Q: A glutamine sits in a strand of the target, a polar side chain in a site with many oily ones. The target is a bacterial protein containing a calcium/calmodulin-dependent protein kinase II association domain, and the binder is a 65-residue minibinder.

Target sequence: MNSTDTAAIEALFDRWNASLQTGDPKAVVKNYAERSILLPTVSNVPRLTAEEKEDYFVHFLTNEPSGVIDMRQITMNGDLAIDSGLYTFTFGKTGQKVKARYSFAYQNIDGEWLIVSHHSSAMPEAE

Starting binder: SIEDAIEVLERNQKITVKMIDMIVGKRRRTKSKFDKELSGMIIRDLMEIYYKIESIIQELKRMLQ

How do they meet?

A: Every structure and outcome here is a prediction, with no measured affinity behind it. The glutamine is the target's Q73, and both binder helices reach it. Helix 1 also lays M19 and M22 against the patch around the target's I82, while helix 2 pairs D45 with the target's R101.

Q: How does S39→A + K52→D alter the way the binder recognises the target?

A: Predicted recognition worsens, so the start remains the best design so far. On helix 2, alanine gives up the hydrogen bond from S39 to the target's Q73. The binder's K52 grazes the target's V42, S43 and N44, whereas the shorter, oppositely charged aspartate finds no lasting partner. This trial alone cannot say which swap is costly.

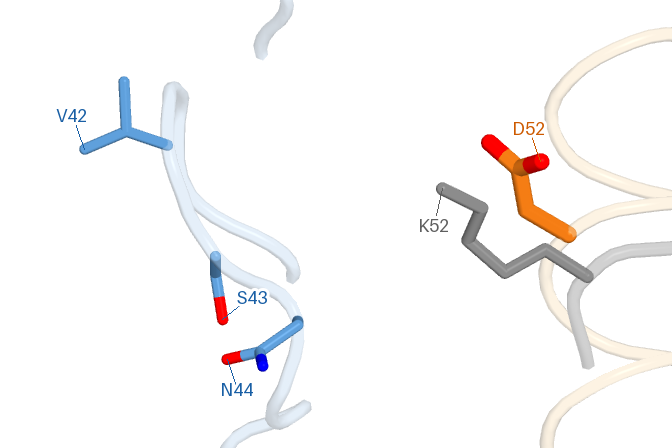
K52→D beside the target's V42, S43 and N44, with the old side chain gray, the new one orange and target residues blue. Here and below, any dashes link polar atoms that lie close in one sampled model; the text follows the consensus of the predictions, so the two can differ.

Q: Is the A5→F + M22→H variant a stronger binder than the best design so far?

A: No, it is predicted to be weaker, and is dropped. On helix 1, F5 gains contact with the target's L48 and T49. But M22 lies across the target's T75, M76, N77, L80 and I82, and histidine keeps only T75. A polar ring probably suits that patch less than flexible, oily methionine, though the swaps are not tested separately.

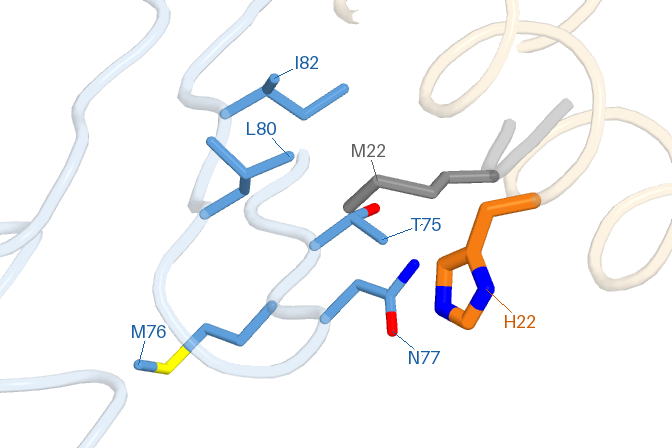
M22→H with the target's T75, M76, N77, L80 and I82.

Q: Is binding lost with L9→V + L38→S?

A: Yes, predicted binding declines sharply, and neither swap stays. Beforehand, L9 on helix 1 rests on the target's L48, and L38 on helix 2 on the target's Q73. The variant cannot be placed reliably, so its contacts are unknown. Shortening both leucines may undermine both helices' grip at once.

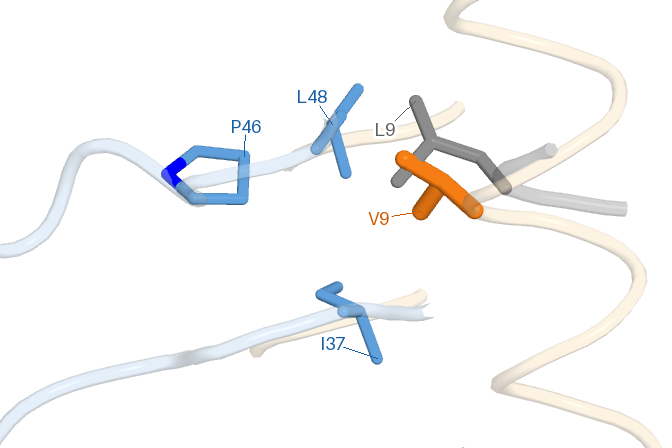
L9→V near the target's I37, P46 and L48.

Q: Does V8→Q + N12→G leave the target bound more firmly?

A: No, far less firmly in the prediction, so the pair is discarded. On helix 1, V8 only brushes the target's S36 and L48, while N12 lies against the target's I37 and hydrogen-bonds to its S117. No trustworthy arrangement emerges for the variant. Glycine removes that bonding side chain and tends to loosen helices, a plausible cause, but the new glutamine may contribute.

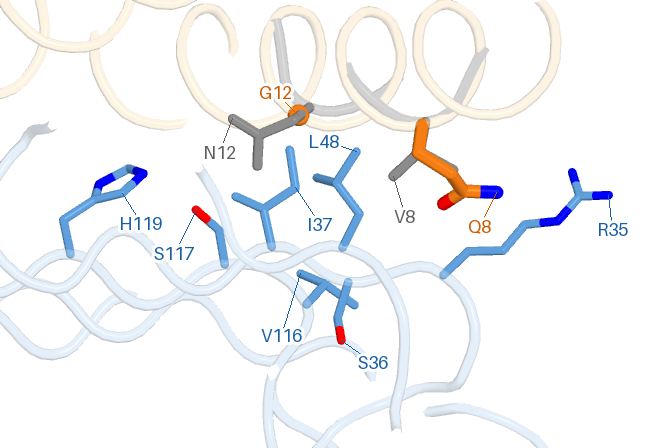
V8→Q + N12→G laid onto the earlier design's pose, near the target's S36, I37, L48 and S117.

Q: Were the binder to carry L9→G + I53→W, how would it fare?

A: Likely worse than the best design so far, which stays. The binder's I53 hardly reaches the target's L39, while tryptophan settles on the target's I37 and L48. Glycine, however, loses the hold of L9 on that same L48. The binder shifts, and its N12 and I15 lose their contacts with the target's I37, S117 and V116. Either the gap or the added bulk could be responsible.

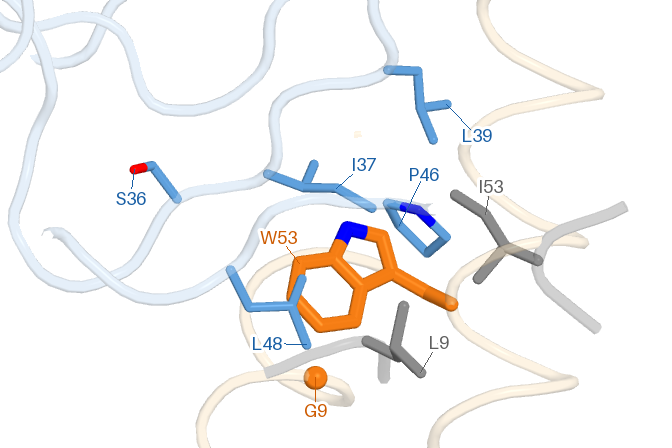
L9→G + I53→W with the target's I37, L39 and L48.

Q: What does I49→T do to recognition of the target?

A: Predicted recognition is about the same, and I49 stays. This helix 2 residue leans on the target's H119. Threonine keeps the contact and adds a hydrogen bond, perhaps offset by the cost of taking a hydroxyl out of water.

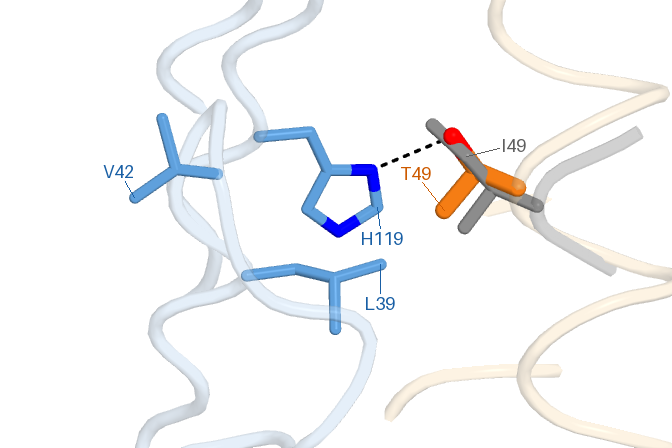
I49→T beside the target's L39, V42 and H119.

Q: Does S39→A alone make a stronger binder?

A: No, it is computed to be roughly equivalent, and is not kept. Alanine only skims the target's Q73, so serine's hydrogen bond there seems dispensable. This points to K52→D as the likelier burden in the first trial.

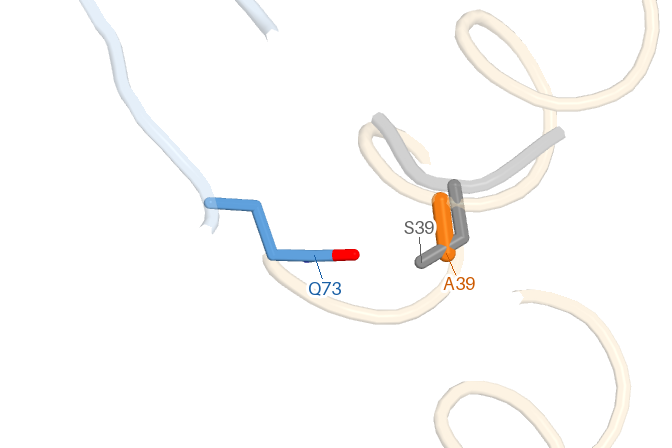
S39→A next to the target's Q73.

Q: Is binding lost with I42→N + I56→Y?

A: No, predicted binding is preserved, though neither swap is adopted. The binder's I42 touches the target's Q73 and S84, and asparagine keeps S84, adding a hydrogen bond. Tyrosine extends the contact of I56 from the target's P46 to its V45. Meanwhile the binder's N12 loses its bond to the target's S117, so gains and losses may cancel.

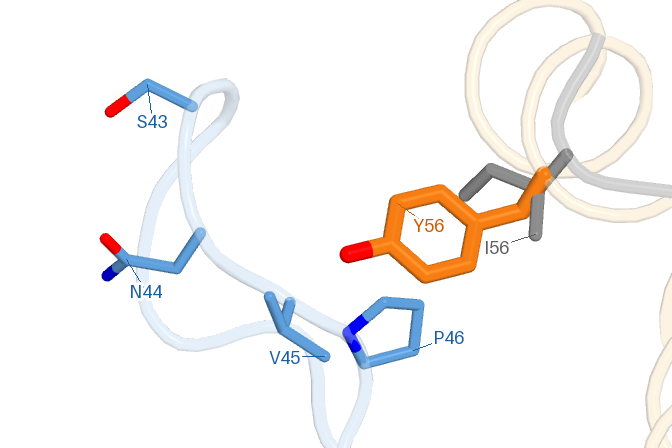
I56→Y with the target's S43, N44, V45 and P46.

Q: Is the target held more firmly with L9→K + D45→A?

A: No, much less firmly by prediction, and the start still stands. Lysine puts a charge where the binder's L9 meets the target's oily L48, and alanine cannot form the salt bridge from D45 to the target's R101. Either could hurt, but with no dependable pose, that remains an inference.

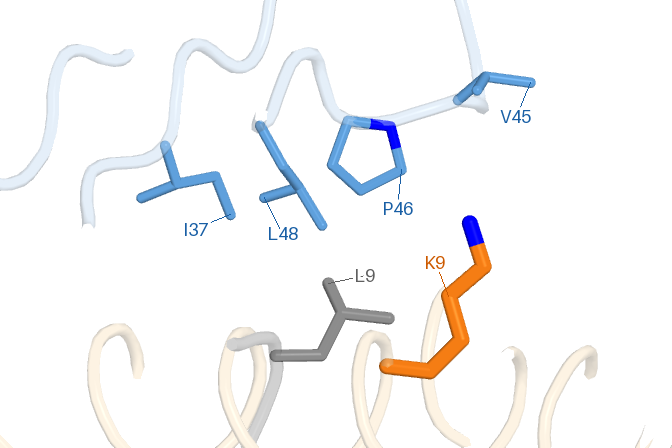
L9→K among the target's I37, V45, P46 and L48.

Q: How would a binder carrying I56→V fare?

A: Likely on par with the best design so far, so I56 remains. Both side chains, late in helix 2, rest on P46 in a target loop. Isoleucine's extra carbon apparently adds little.

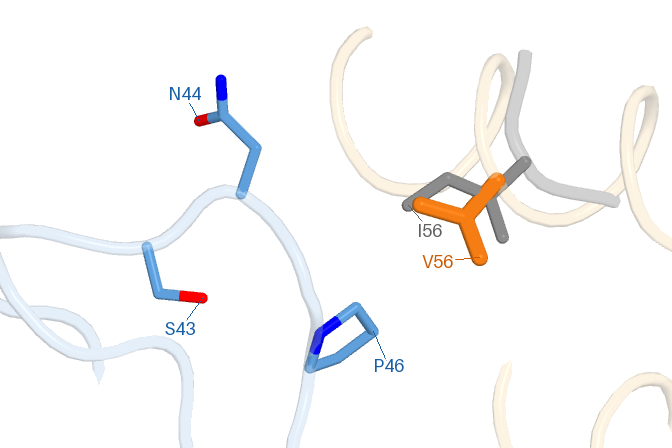
I56→V with the target's S43, N44 and P46.

Q: How does R11→L + K26→H alter recognition?

A: Predicted recognition improves, making this the best design so far. On helix 1, R11 sits against the target's R35, and leucine keeps the contact without the like charges. H26 stays on the target's Q73 but gives up lysine's contacts with the target's T75 and I74 backbone, while the binder's D35 gains a hydrogen bond to Q73. Either swap could be helping.

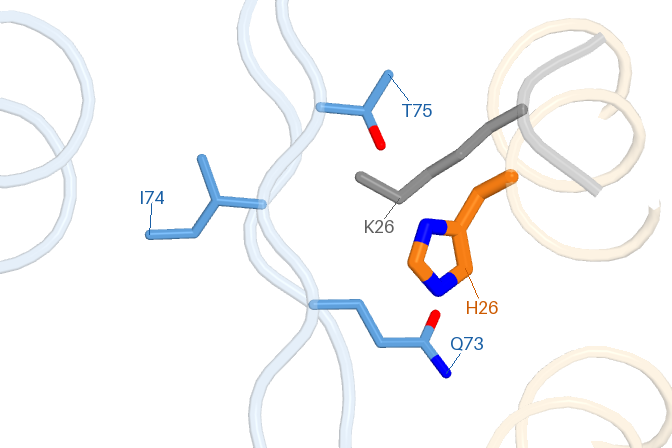
K26→H beside the target's Q73, I74 and T75.

Q: Does adding I23→T give a stronger binder?

A: Yes, it is predicted to be stronger, and is carried forward. Both side chains on helix 1 only graze the target's Q73 and I82, so direct contacts do not explain the gain. The effect may be indirect: the binder's H26 now reaches the target's T75, and the binder's L38 moves from the target's G85 and L86 to its R72 and Q73.

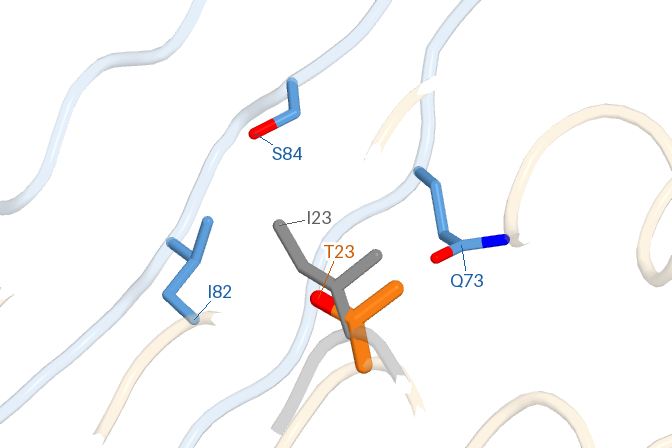
I23→T near the target's Q73, I82 and S84.

Q: Is binding lost with D35→E?

A: No, modelled binding holds about level, and D35 stays. Either acid on helix 2 hydrogen-bonds to the target's Q73 in the same ways, so the extra length seems tolerated.

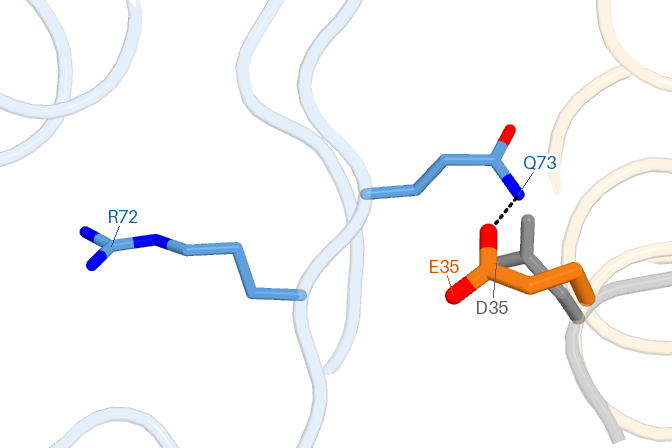
D35→E with the target's R72 and Q73.

Q: Does L46→H leave the target bound more firmly?

A: No, about as firmly in the prediction, so L46 is retained. Leucine on helix 2 scarcely meets the target's S103, while histidine hydrogen-bonds to it. The new bond may merely replace one with water.

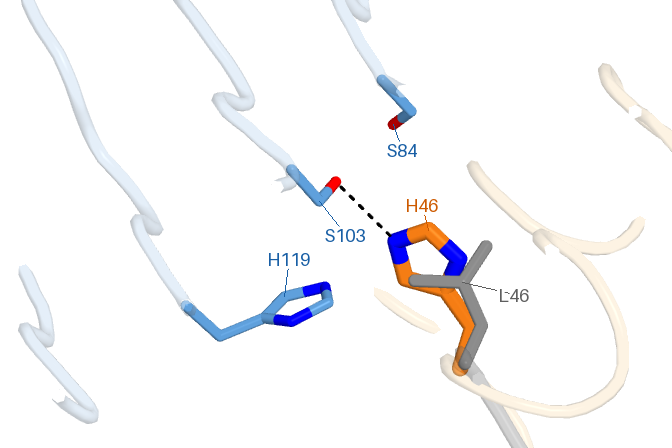
L46→H near the target's S84, S103 and H119.

Q: Were the binder to carry F34→W, how would it compare?

A: Likely level with the best design so far, which keeps F34. Phenylalanine on helix 2 rests on the target's M71, whereas tryptophan makes no persistent contact, suggesting that this contact matters little.

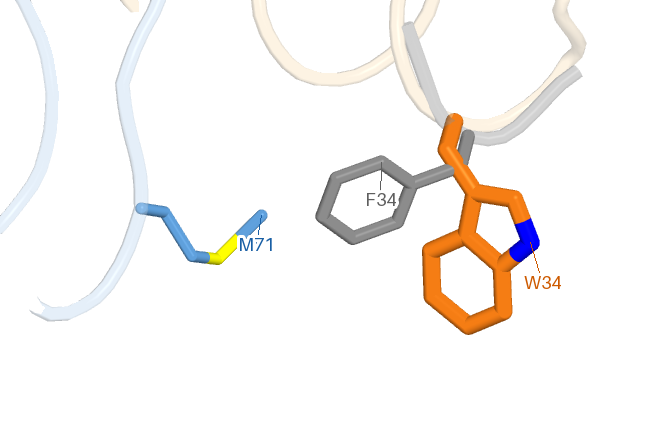
F34→W beside the target's M71.

Q: How does H26→K change recognition?

A: Predicted recognition worsens, and H26 stays. Lysine regains its bond to the target's I74 backbone but loses the target's T75, and the binder's D35 loses its hydrogen bonds to the target's Q73. This lone reversal supports histidine, perhaps because it lets D35 engage Q73.

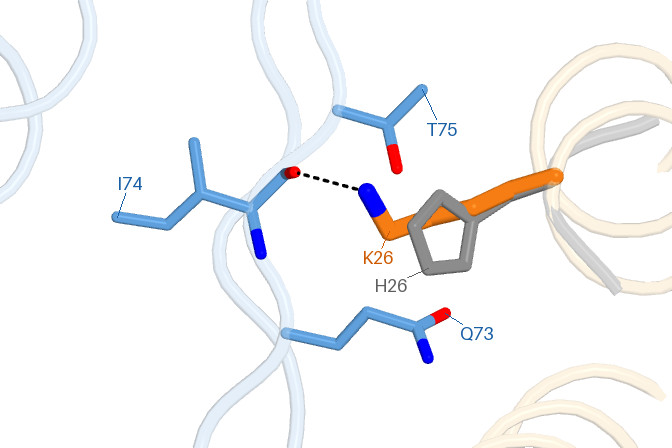
H26→K with the target's Q73, I74 and T75.

Q: Which design is best overall?

A: The one carrying R11→L + I23→T + K26→H. It is predicted to bind far better than the start, with a confidently modelled interface.

Final binder: SIEDAIEVLELNQKITVKMIDMTVGHRRRTKSKFDKELSGMIIRDLMEIYYKIESIIQELKRMLQ

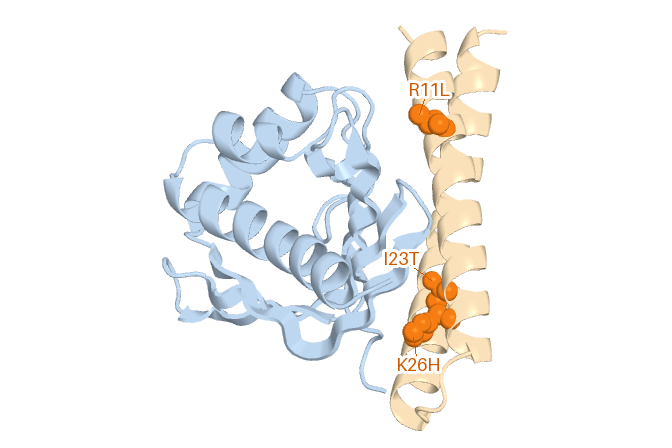
The final complex, with the target pale blue, the binder pale orange and the side chains that differ from the start as orange spheres.

Q: What does this target want from a binder?

A: On helix 1, the predictions favor oily side chains, with L9 on the target's L48 and M19 and M22 around its I82, plus the polar N12 bonding to the target's S117. They favor histidine at binder position 26 and threonine at 23. An uncharged residue at 11 seems to suit the target's R35, though that swap is never isolated.

On helix 2, the favored design keeps an acid at 35 and leucine at 38 against the target's Q73, and D45 opposite the target's R101. Binder positions 34, 39, 42, 46, 49 and 56 tolerate the swaps tried, but extra hydrogen bonds there bring no clear predicted gain.

The predictions discourage shrinking or charging the binder's L9, stripping back N12, L38 or D45, and placing histidine at 22 or aspartate at 52, although each of those warnings rests on paired swaps.